Fitting a nanobody to a Fusarium inhibitor I9 domain

How can a binder cover greasy side chains without stranding the polar groups beside them? That is the problem posed by this site on the inhibitor I9 domain-containing protein from Fusarium, where strands and loops mix aromatic and aliphatic residues with charged ones. Burying a hydrocarbon is generally favorable, but a polar group that gives up water needs another partner.

The target sequence is: MACQAPLLNDDLPSKDRVKDSYIVYLRPGYSLDDHANAIQGGLESHIDHVYSFIKEKVVYVAVSVDKTLLAAIRADPKVEKVEVQGSVNPAAA

The starting nanobody, 121 residues long, is: QVQLVESGGGLVQAGGSLRLSCAASGRTSNIQAMGWFRQAPGKEREFVAVVLFIGGYTDYAHSVKGRFTISRDNAKNTVYLQMNSLKPEDTAVYYCAVEVYRGRGKSAHYWGQGTQVTVSS

Here is the predicted structure of the unmutated complex.
């Protein structure tokens, strides 16, 4: 069917990443509601933050994402990419 | 709660360059993103560039990709917008903005006063 969205930074060691947490980038013109419907529900409880400054596309942080949910997110053909959430460090704050 | 201090705007010839700076101070621990928006006369404010504080990821409006670069100083809550190959259509008031986490699905925004960038042909 459709190719899976790329998963960026999946090679980060566990000490440098927030467990089960991902940044999801939707393609321009694709709404979060349509994305949630495409995943067949349940996504809303995993959305921790939606970046409101990015007007060209929806970008959100998903938390408590297990393998099944991650695969479902990446299978949505209108997801541009998914990124492992890196750990916050003093230089990043 | 967060104060933004902008600098670097001005008048420049087409093809020229400018560097905008924005420093955030105050309660900065929950900053999720900093970025630049712009508003030309008679137009809606539009996204220009953003850097996400988690992981340092950057993204850009299509109209500025390859010409503009957003960066941040890792030791400071300061972002820069390097604007190269400027065009008359880049003329706008440029606003620095910060997005602060307020809980699930919520954010708060703080904006600078804006700085004029005028690109003459």
């Amino acid at each position: 069917m459709a190719c899976q969205a790329p998963l960026l930074n999946d090679d980060l060691p566990s000490k440098d990443r927030v467990k089960d947490s991902y940044i999801v980038y939707l393609r321009p013109g694709y709404s979060l509601d349509d994305h949630a419907n495409a995943i067949q529900g349940g996504l809303e409880s995993h959305i921790d933050h939606v970046y409101s400054f990015i007007k060209e596309k929806v970008v959100y942080v998903a938390v408590s994402v297990d393998k099944t949910l991650l695969a479902a997110i990446r299978a949505d053909p209108k997801v541009e990419k998914v990124e492992v959430q890196g750990s916050v460090n003093p230089a990043a704050a | 709660q967060v104060q933004l201090v902008e600098s670097g705007g001005g008048l420049v010839q087409a093809g020229g360059s400018l560097r905008l700076s924005c420093a955030a101070s105050g309660r900065t621990s929950n900053i999720q993103a900093m970025g630049w928006f712009r508003q030309a006369p008679g137009k809606e404010r539009e996204f220009v560039a953003v850097v996400l504080f988690i992981g340092g990821y950057t993204d850009y409006a299509h109209s500025v990709k390859g010409r503009f670069t957003i960066s941040r100083d890792n030791a400071k809550n300061t972002v820069y917008l390097q604007m190269n190959s400027l065009k008359p259509e880049d003329t706008a008031v440029y606003y620095c903005a910060v997005e602060v986490y307020r809980g699930r699905g919520k954010s708060a925004h703080y904006w600078g006063q804006g700085t004029q960038v005028t690109v003459s042909s």

Every structure and every change in binding here comes from computation, not experiment. Residues are numbered sequentially along each chain, not by an antibody scheme. All replacements are in the binder, and each design is compared with the baseline, the best design so far. The starting nanobody has no reliably predicted placement on the target.

What happens with F to V at position 53 in CDR2, together with E to D at position 99 and R to Y at position 104 in CDR3? None of the old residues has a dependable contact to describe. The design ranks worse. Its placement is also uncertain, so contacts cannot explain the result.

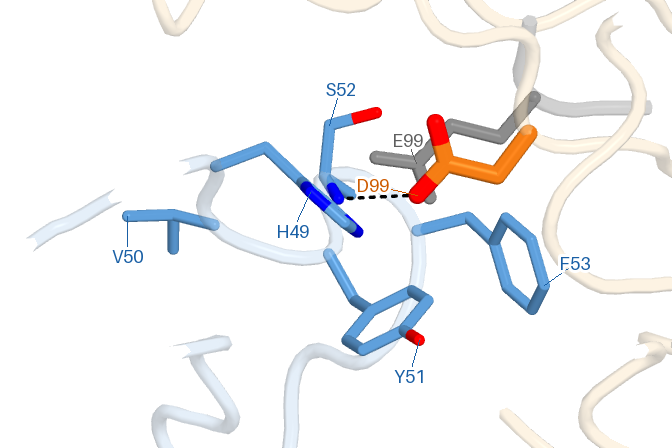
E to D at position 99 near target H49, S52 and F53, with the old side chain gray, the new one orange and target residues blue. The close-ups each come from a single predicted structure, whose polar contacts are dashed; only those that persist from model to model count as bonds in the text.

What about E to Q at position 99 alone, exchanging a charge for an amide where no partner is yet established? This design is predicted to bind worse. The charge may matter, but there is still no trustworthy pose to show why.

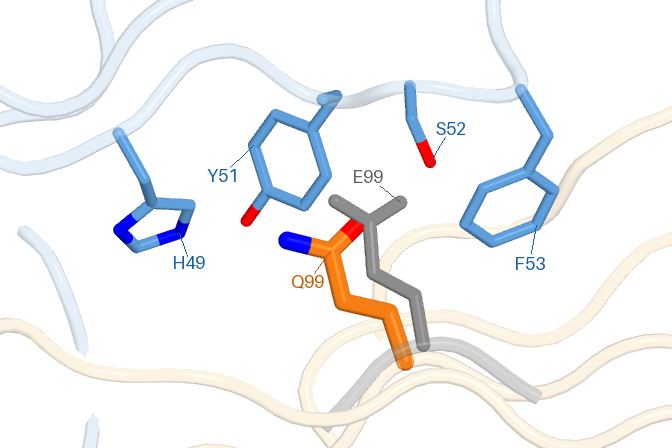
E to Q at position 99 near target H49, S52 and F53, with the old binder laid onto the new pose.

How does R to P at position 104 fare, with a rigid ring replacing a flexible cation whose contacts are unknown? It ranks about the same. The complex remains ill defined, and the starting nanobody stays the baseline.

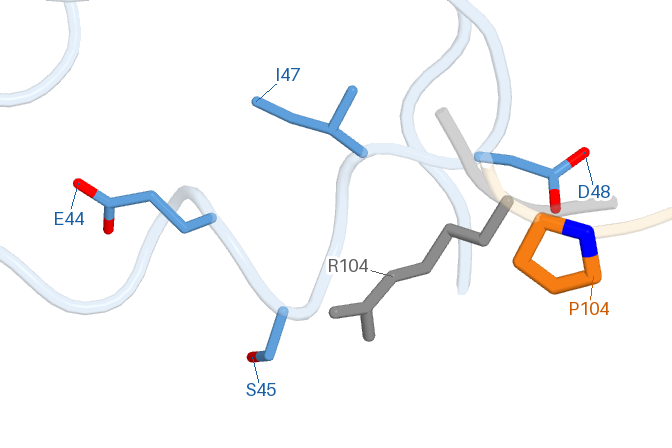
R to P at position 104 near target S45, I47 and D48.

What follows from D to W at position 59 in CDR2, another residue with no established partner? The design is predicted to bind better and becomes the baseline. A credible pose now appears, with the new ring against target P28, I54 and K57. A broad indole plausibly suits these nonpolar surfaces, including the lysine's hydrocarbon stem, better than a small carboxylate does.

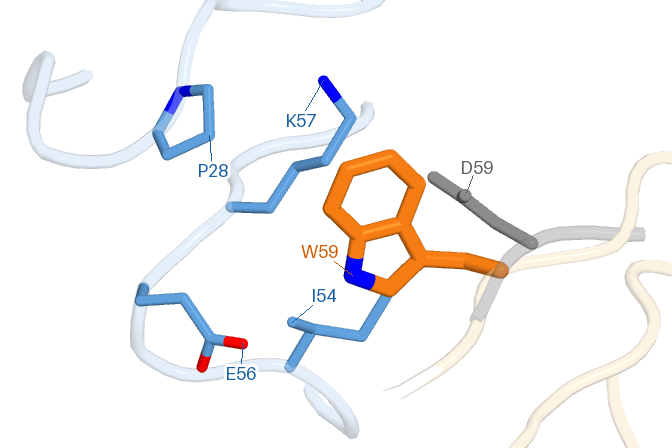
D to W at position 59 near target P28, I54 and K57.

Where do we land with G to H at position 55, W to L at position 59 and G to R at position 105? Binder G55 grazes target E83 and P90, W59 makes the packing just described, and G105 forms a backbone-to-backbone hydrogen bond with target D48. The design ranks worse. The pose becomes unreliable, perhaps through loss of the ring or crowding where the glycines were, but the causes cannot be separated.

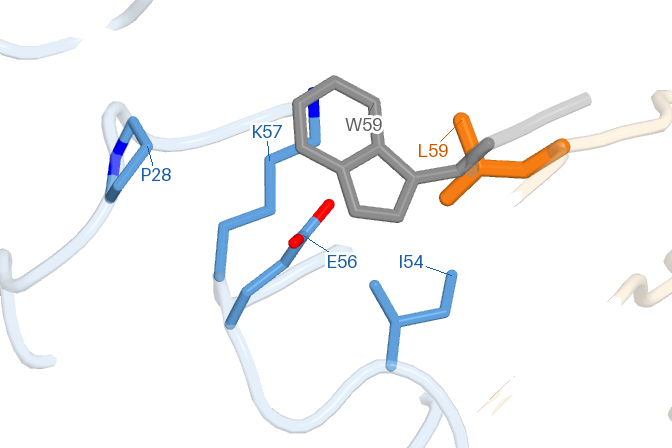
W to L at position 59 near target P28, I54 and K57.

What does R to P at position 104 do on this baseline, where the arginine hydrogen-bonds to the backbone of target S45 and I47 and rests against D48? Predicted binding is about unchanged, and the replacement is not kept. Proline only brushes D48, which suggests that the arginine's bonds add little on balance.

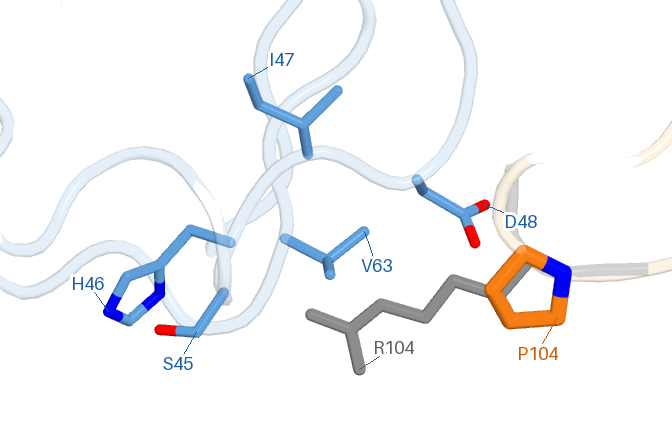
R to P at position 104 near target S45, I47 and D48.

What comes of L to N at position 52, E to S at position 99 and G to F at position 105? Binder L52 lies against target Y51 and V59, and G105 bonds to the D48 backbone. Binder E99 hydrogen-bonds to target H49 and S52, including the serine's backbone, and packs against H49 and F53. The design ranks far worse. No dependable pose survives. Both nonpolar packing and polar pairing may be disrupted, and no single replacement can be blamed.

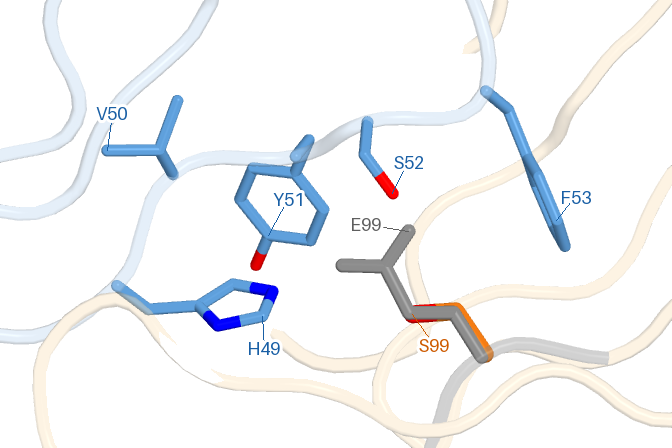
E to S at position 99 near target H49, S52 and F53, with the variant laid onto the earlier design's pose.

How about E to W at position 99 alone, putting a large ring where the glutamate meets target H49, S52 and F53? Predicted binding is worse. The placement becomes uncertain, plausibly because an indole needs more room and cannot accept hydrogen bonds as a carboxylate does.

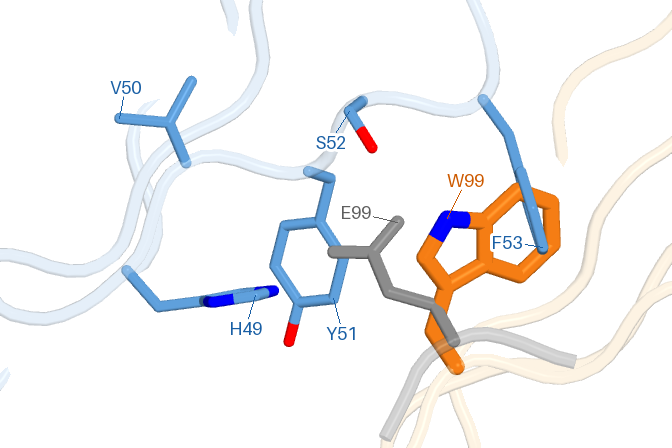
E to W at position 99 near target H49, S52 and F53, with the variant laid onto the earlier design's pose.

What if we combine W to F at position 59, G to N at position 105 and H to L at position 109? Binder W59 covers target P28, I54 and K57, G105 bonds to D48, and H109 in CDR3 hydrogen-bonds to target S52 while touching F53. The design is predicted to bind far worse. It has no reliable pose. Leucine cannot reproduce the histidine's bond, but the smaller ring or the lost glycine could also contribute.

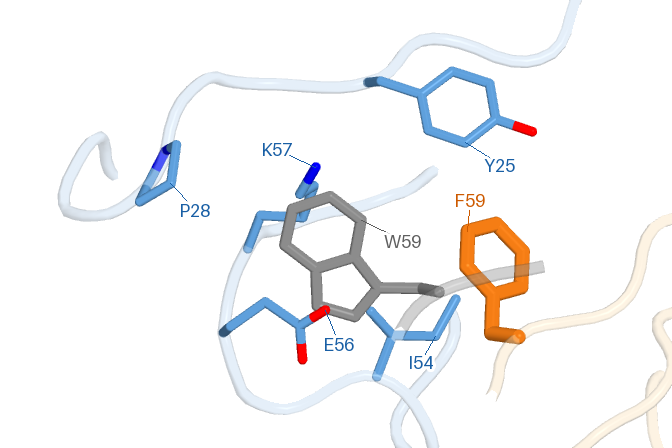
W to F at position 59 near target P28, I54 and K57.

What is the effect of G to L at position 35 in CDR1, where the glycine only just reaches target F53? The design ranks far worse. The pose is no longer dependable, and leucine may be too bulky for the space in this setting.

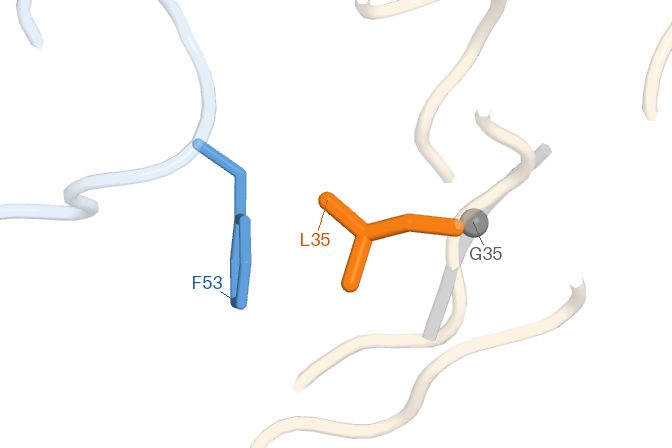
G to L at position 35 near target F53.

And G to A at position 35, at that same faint contact with target F53? This design ranks better and becomes the baseline. Alanine packs against the ring, although binder R104 stops resting on target D48. The likely explanation is a small gap that a methyl group fills without displacing its neighbors.

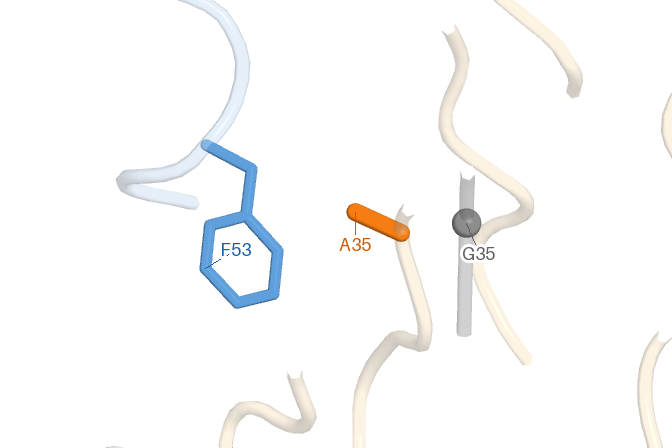
G to A at position 35 near target F53.

What does E to S at position 99 do by itself, shortening the residue that meets target H49, S52 and F53? The design is predicted to bind far worse. Its placement is again uncertain. Serine can form hydrogen bonds, but it probably lacks the reach, and certainly the charge, to stand in for glutamate.

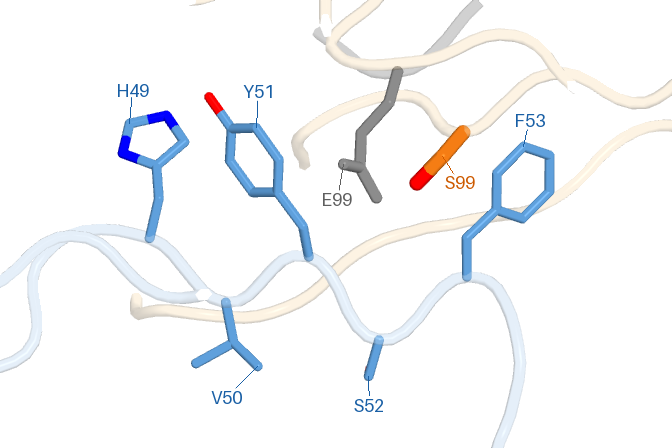
E to S at position 99 near target H49, S52 and F53.

How does I to F at position 54 in CDR2 play out, given that this binder isoleucine sits against target I23 and Q85? It ranks far worse. The ring touches target Q85 and V88 but leaves I23. Elsewhere, binder A33 loses target F53, binder L52 loses target V59, and binder W59 loses target I54. The larger side chain seems to shift the binder out of its close fit.

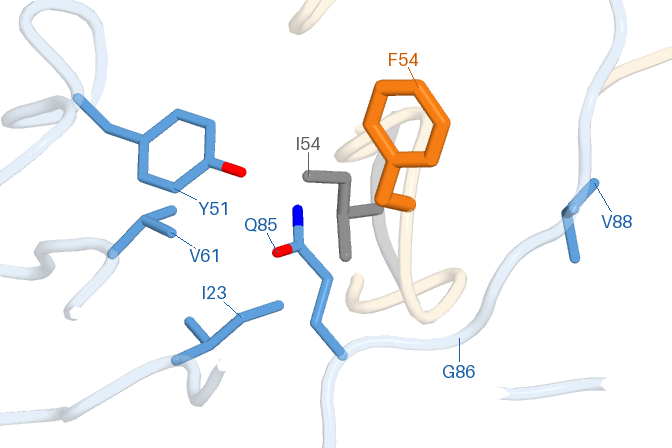
I to F at position 54 near target I23, Q85 and V88.

What should we expect from A to L at position 35, L to I at position 52 and Y to R at position 101? Binder A35 touches target F53, L52 touches Y51 and V59, and Y101 in CDR3 hydrogen-bonds to D48 while packing against D48 and H49. The design ranks worse. The new residues at 35 and 52 keep the same partners, and R101 forms a salt bridge with D48. Binder F47 gains target I54 and binder W111 gains target F53, but binder A33 and V50 lose that ring and H109 loses its bond to target S52. Leucine may be crowding the ring, consistent with its earlier result, though its share is not isolated.

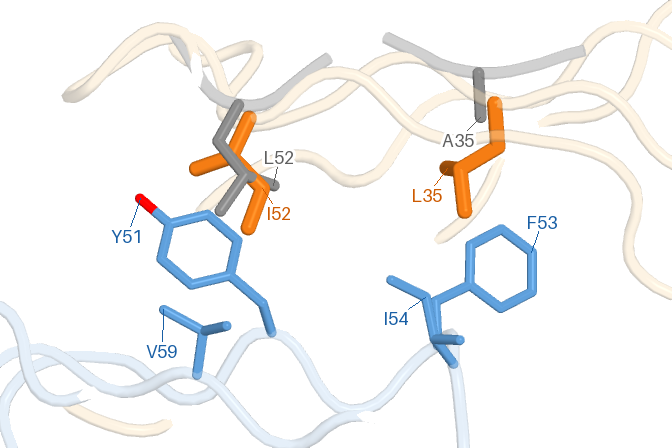
L to I at position 52 and A to L at position 35 near target Y51, F53 and V59.

What results from G to N at position 55, R to P at position 104 and K to L at position 106? Binder G55 grazes target E83, R104 bonds to the backbone of target S45, and K106 has no persistent partner. The design is predicted to bind far better, and all three replacements enter the baseline. N55 hydrogen-bonds to target Y25 and E83, P104 skims D48, and L106 still has no lasting contact. Binder F47 also gains target I54. An amide, which both donates and accepts hydrogen bonds, suits a hydroxyl beside a carboxylate. That makes N55 an attractive explanation, especially as proline alone was neutral on earlier baselines, but no design isolates it.

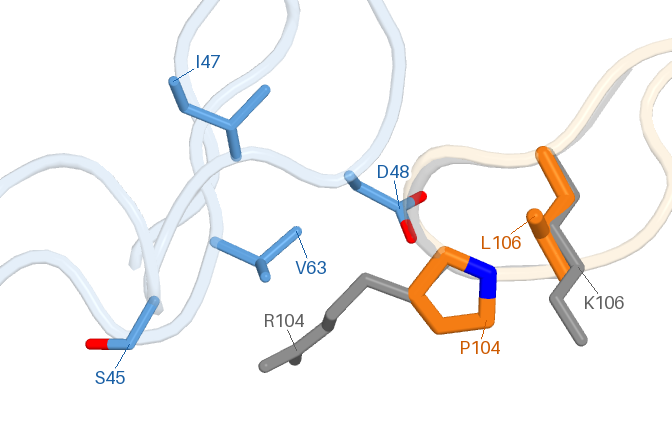
R to P at position 104 and K to L at position 106 near target S45, I47 and D48.

What about A to V at position 33 in CDR1, where the alanine rests on target F53? The design ranks worse. Valine touches target Y51 as well as F53, but binder Q32 loses target H49 and binder V50 loses target F53. The branched side chain probably gains its contact by pushing its neighbors away.

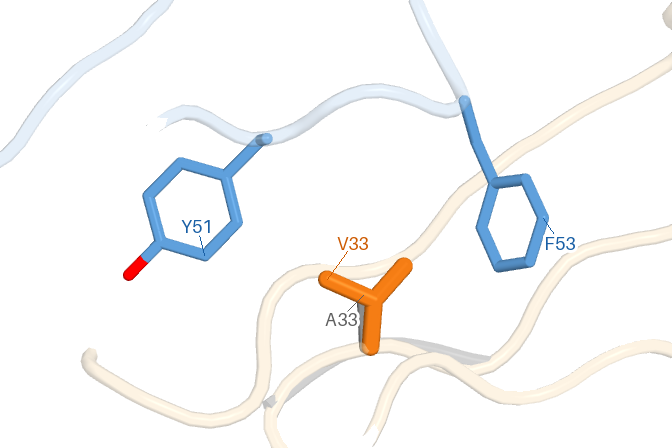
A to V at position 33 near target Y51 and F53.

What does Q to N at position 32 bring, shortening the CDR1 amide that lies against target H49? It ranks about the same, so the baseline stands. Asparagine hydrogen-bonds to H49 and packs against H49 and Y51. The added contacts bring no predicted gain, perhaps because the new bond merely replaces one to water.

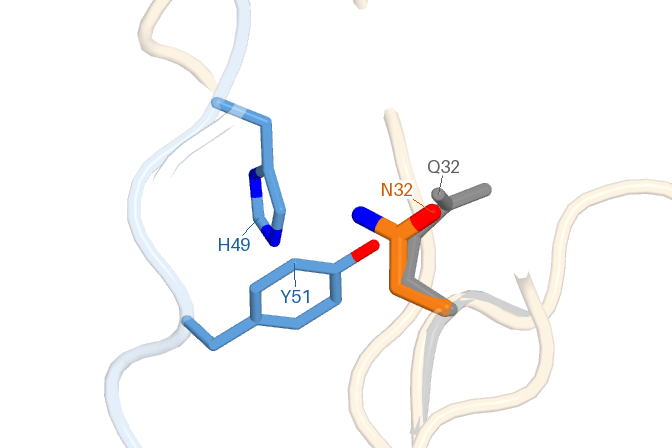
Q to N at position 32 near target H49 and Y51.

How does E to Y at position 99 compare, placing a phenol where the glutamate engages target H49, S52 and F53? The design is predicted to bind far worse. Tyrosine packs against target H49, Y51 and F53 and bonds to the V50 backbone, but the hydrogen bonds to H49 and S52 disappear, and binder Q32 loses H49. Aromatic packing apparently cannot compensate for a well-placed carboxylate.

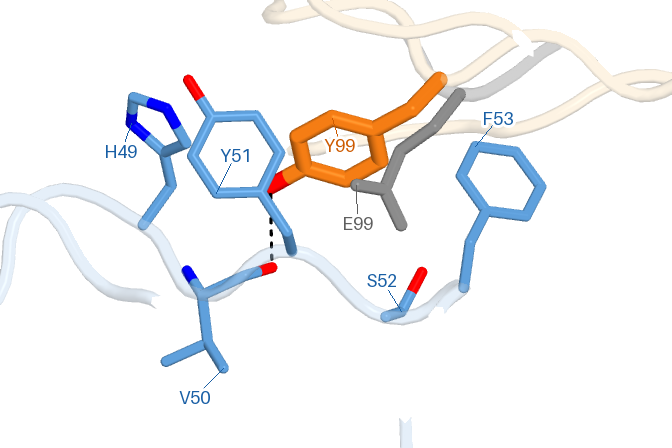
E to Y at position 99 near target H49, V50, Y51, S52 and F53.

The best design overall carries A35, N55, W59, P104 and L106. It ranks far better than the start, and its interface is predicted with confidence.

Its sequence is: QVQLVESGGGLVQAGGSLRLSCAASGRTSNIQAMAWFRQAPGKEREFVAVVLFINGYTWYAHSVKGRFTISRDNAKNTVYLQMNSLKPEDTAVYYCAVEVYRGPGLSAHYWGQGTQVTVSS

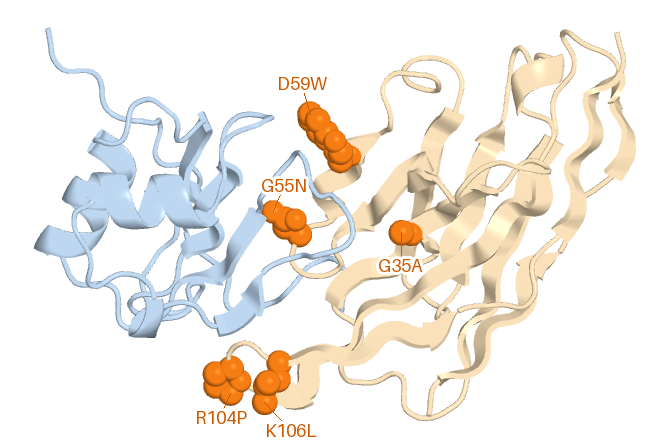
The final complex, with the target pale blue, the binder pale orange and side chains that differ from the start as orange spheres.

So what does this target want? The predictions favor a close-fitting, largely nonpolar cradle for target F53, lined by binder A33, A35, F37, V50 and A97, with alanine preferred at 33 and 35. They favor a broad tryptophan at binder position 59 against target P28, I54 and K57. Alongside it, aliphatic binder L52 meets target Y51 and V59, and binder I54 meets target I23 and Q85.

Among the polar contacts, the clearest predicted preference is glutamate at binder position 99, paired with target H49 and S52. Binder H109 also bonds to S52, Y101 and the G105 backbone hold target D48, and N55 bridges target Y25 and E83, although these positions are tested only in combinations. Binder positions 32 and 104 appear more tolerant. The predictions argue against extra bulk at 33, 35 and 54, and against giving up the carboxylate at 99, even when the replacement makes new contacts of its own.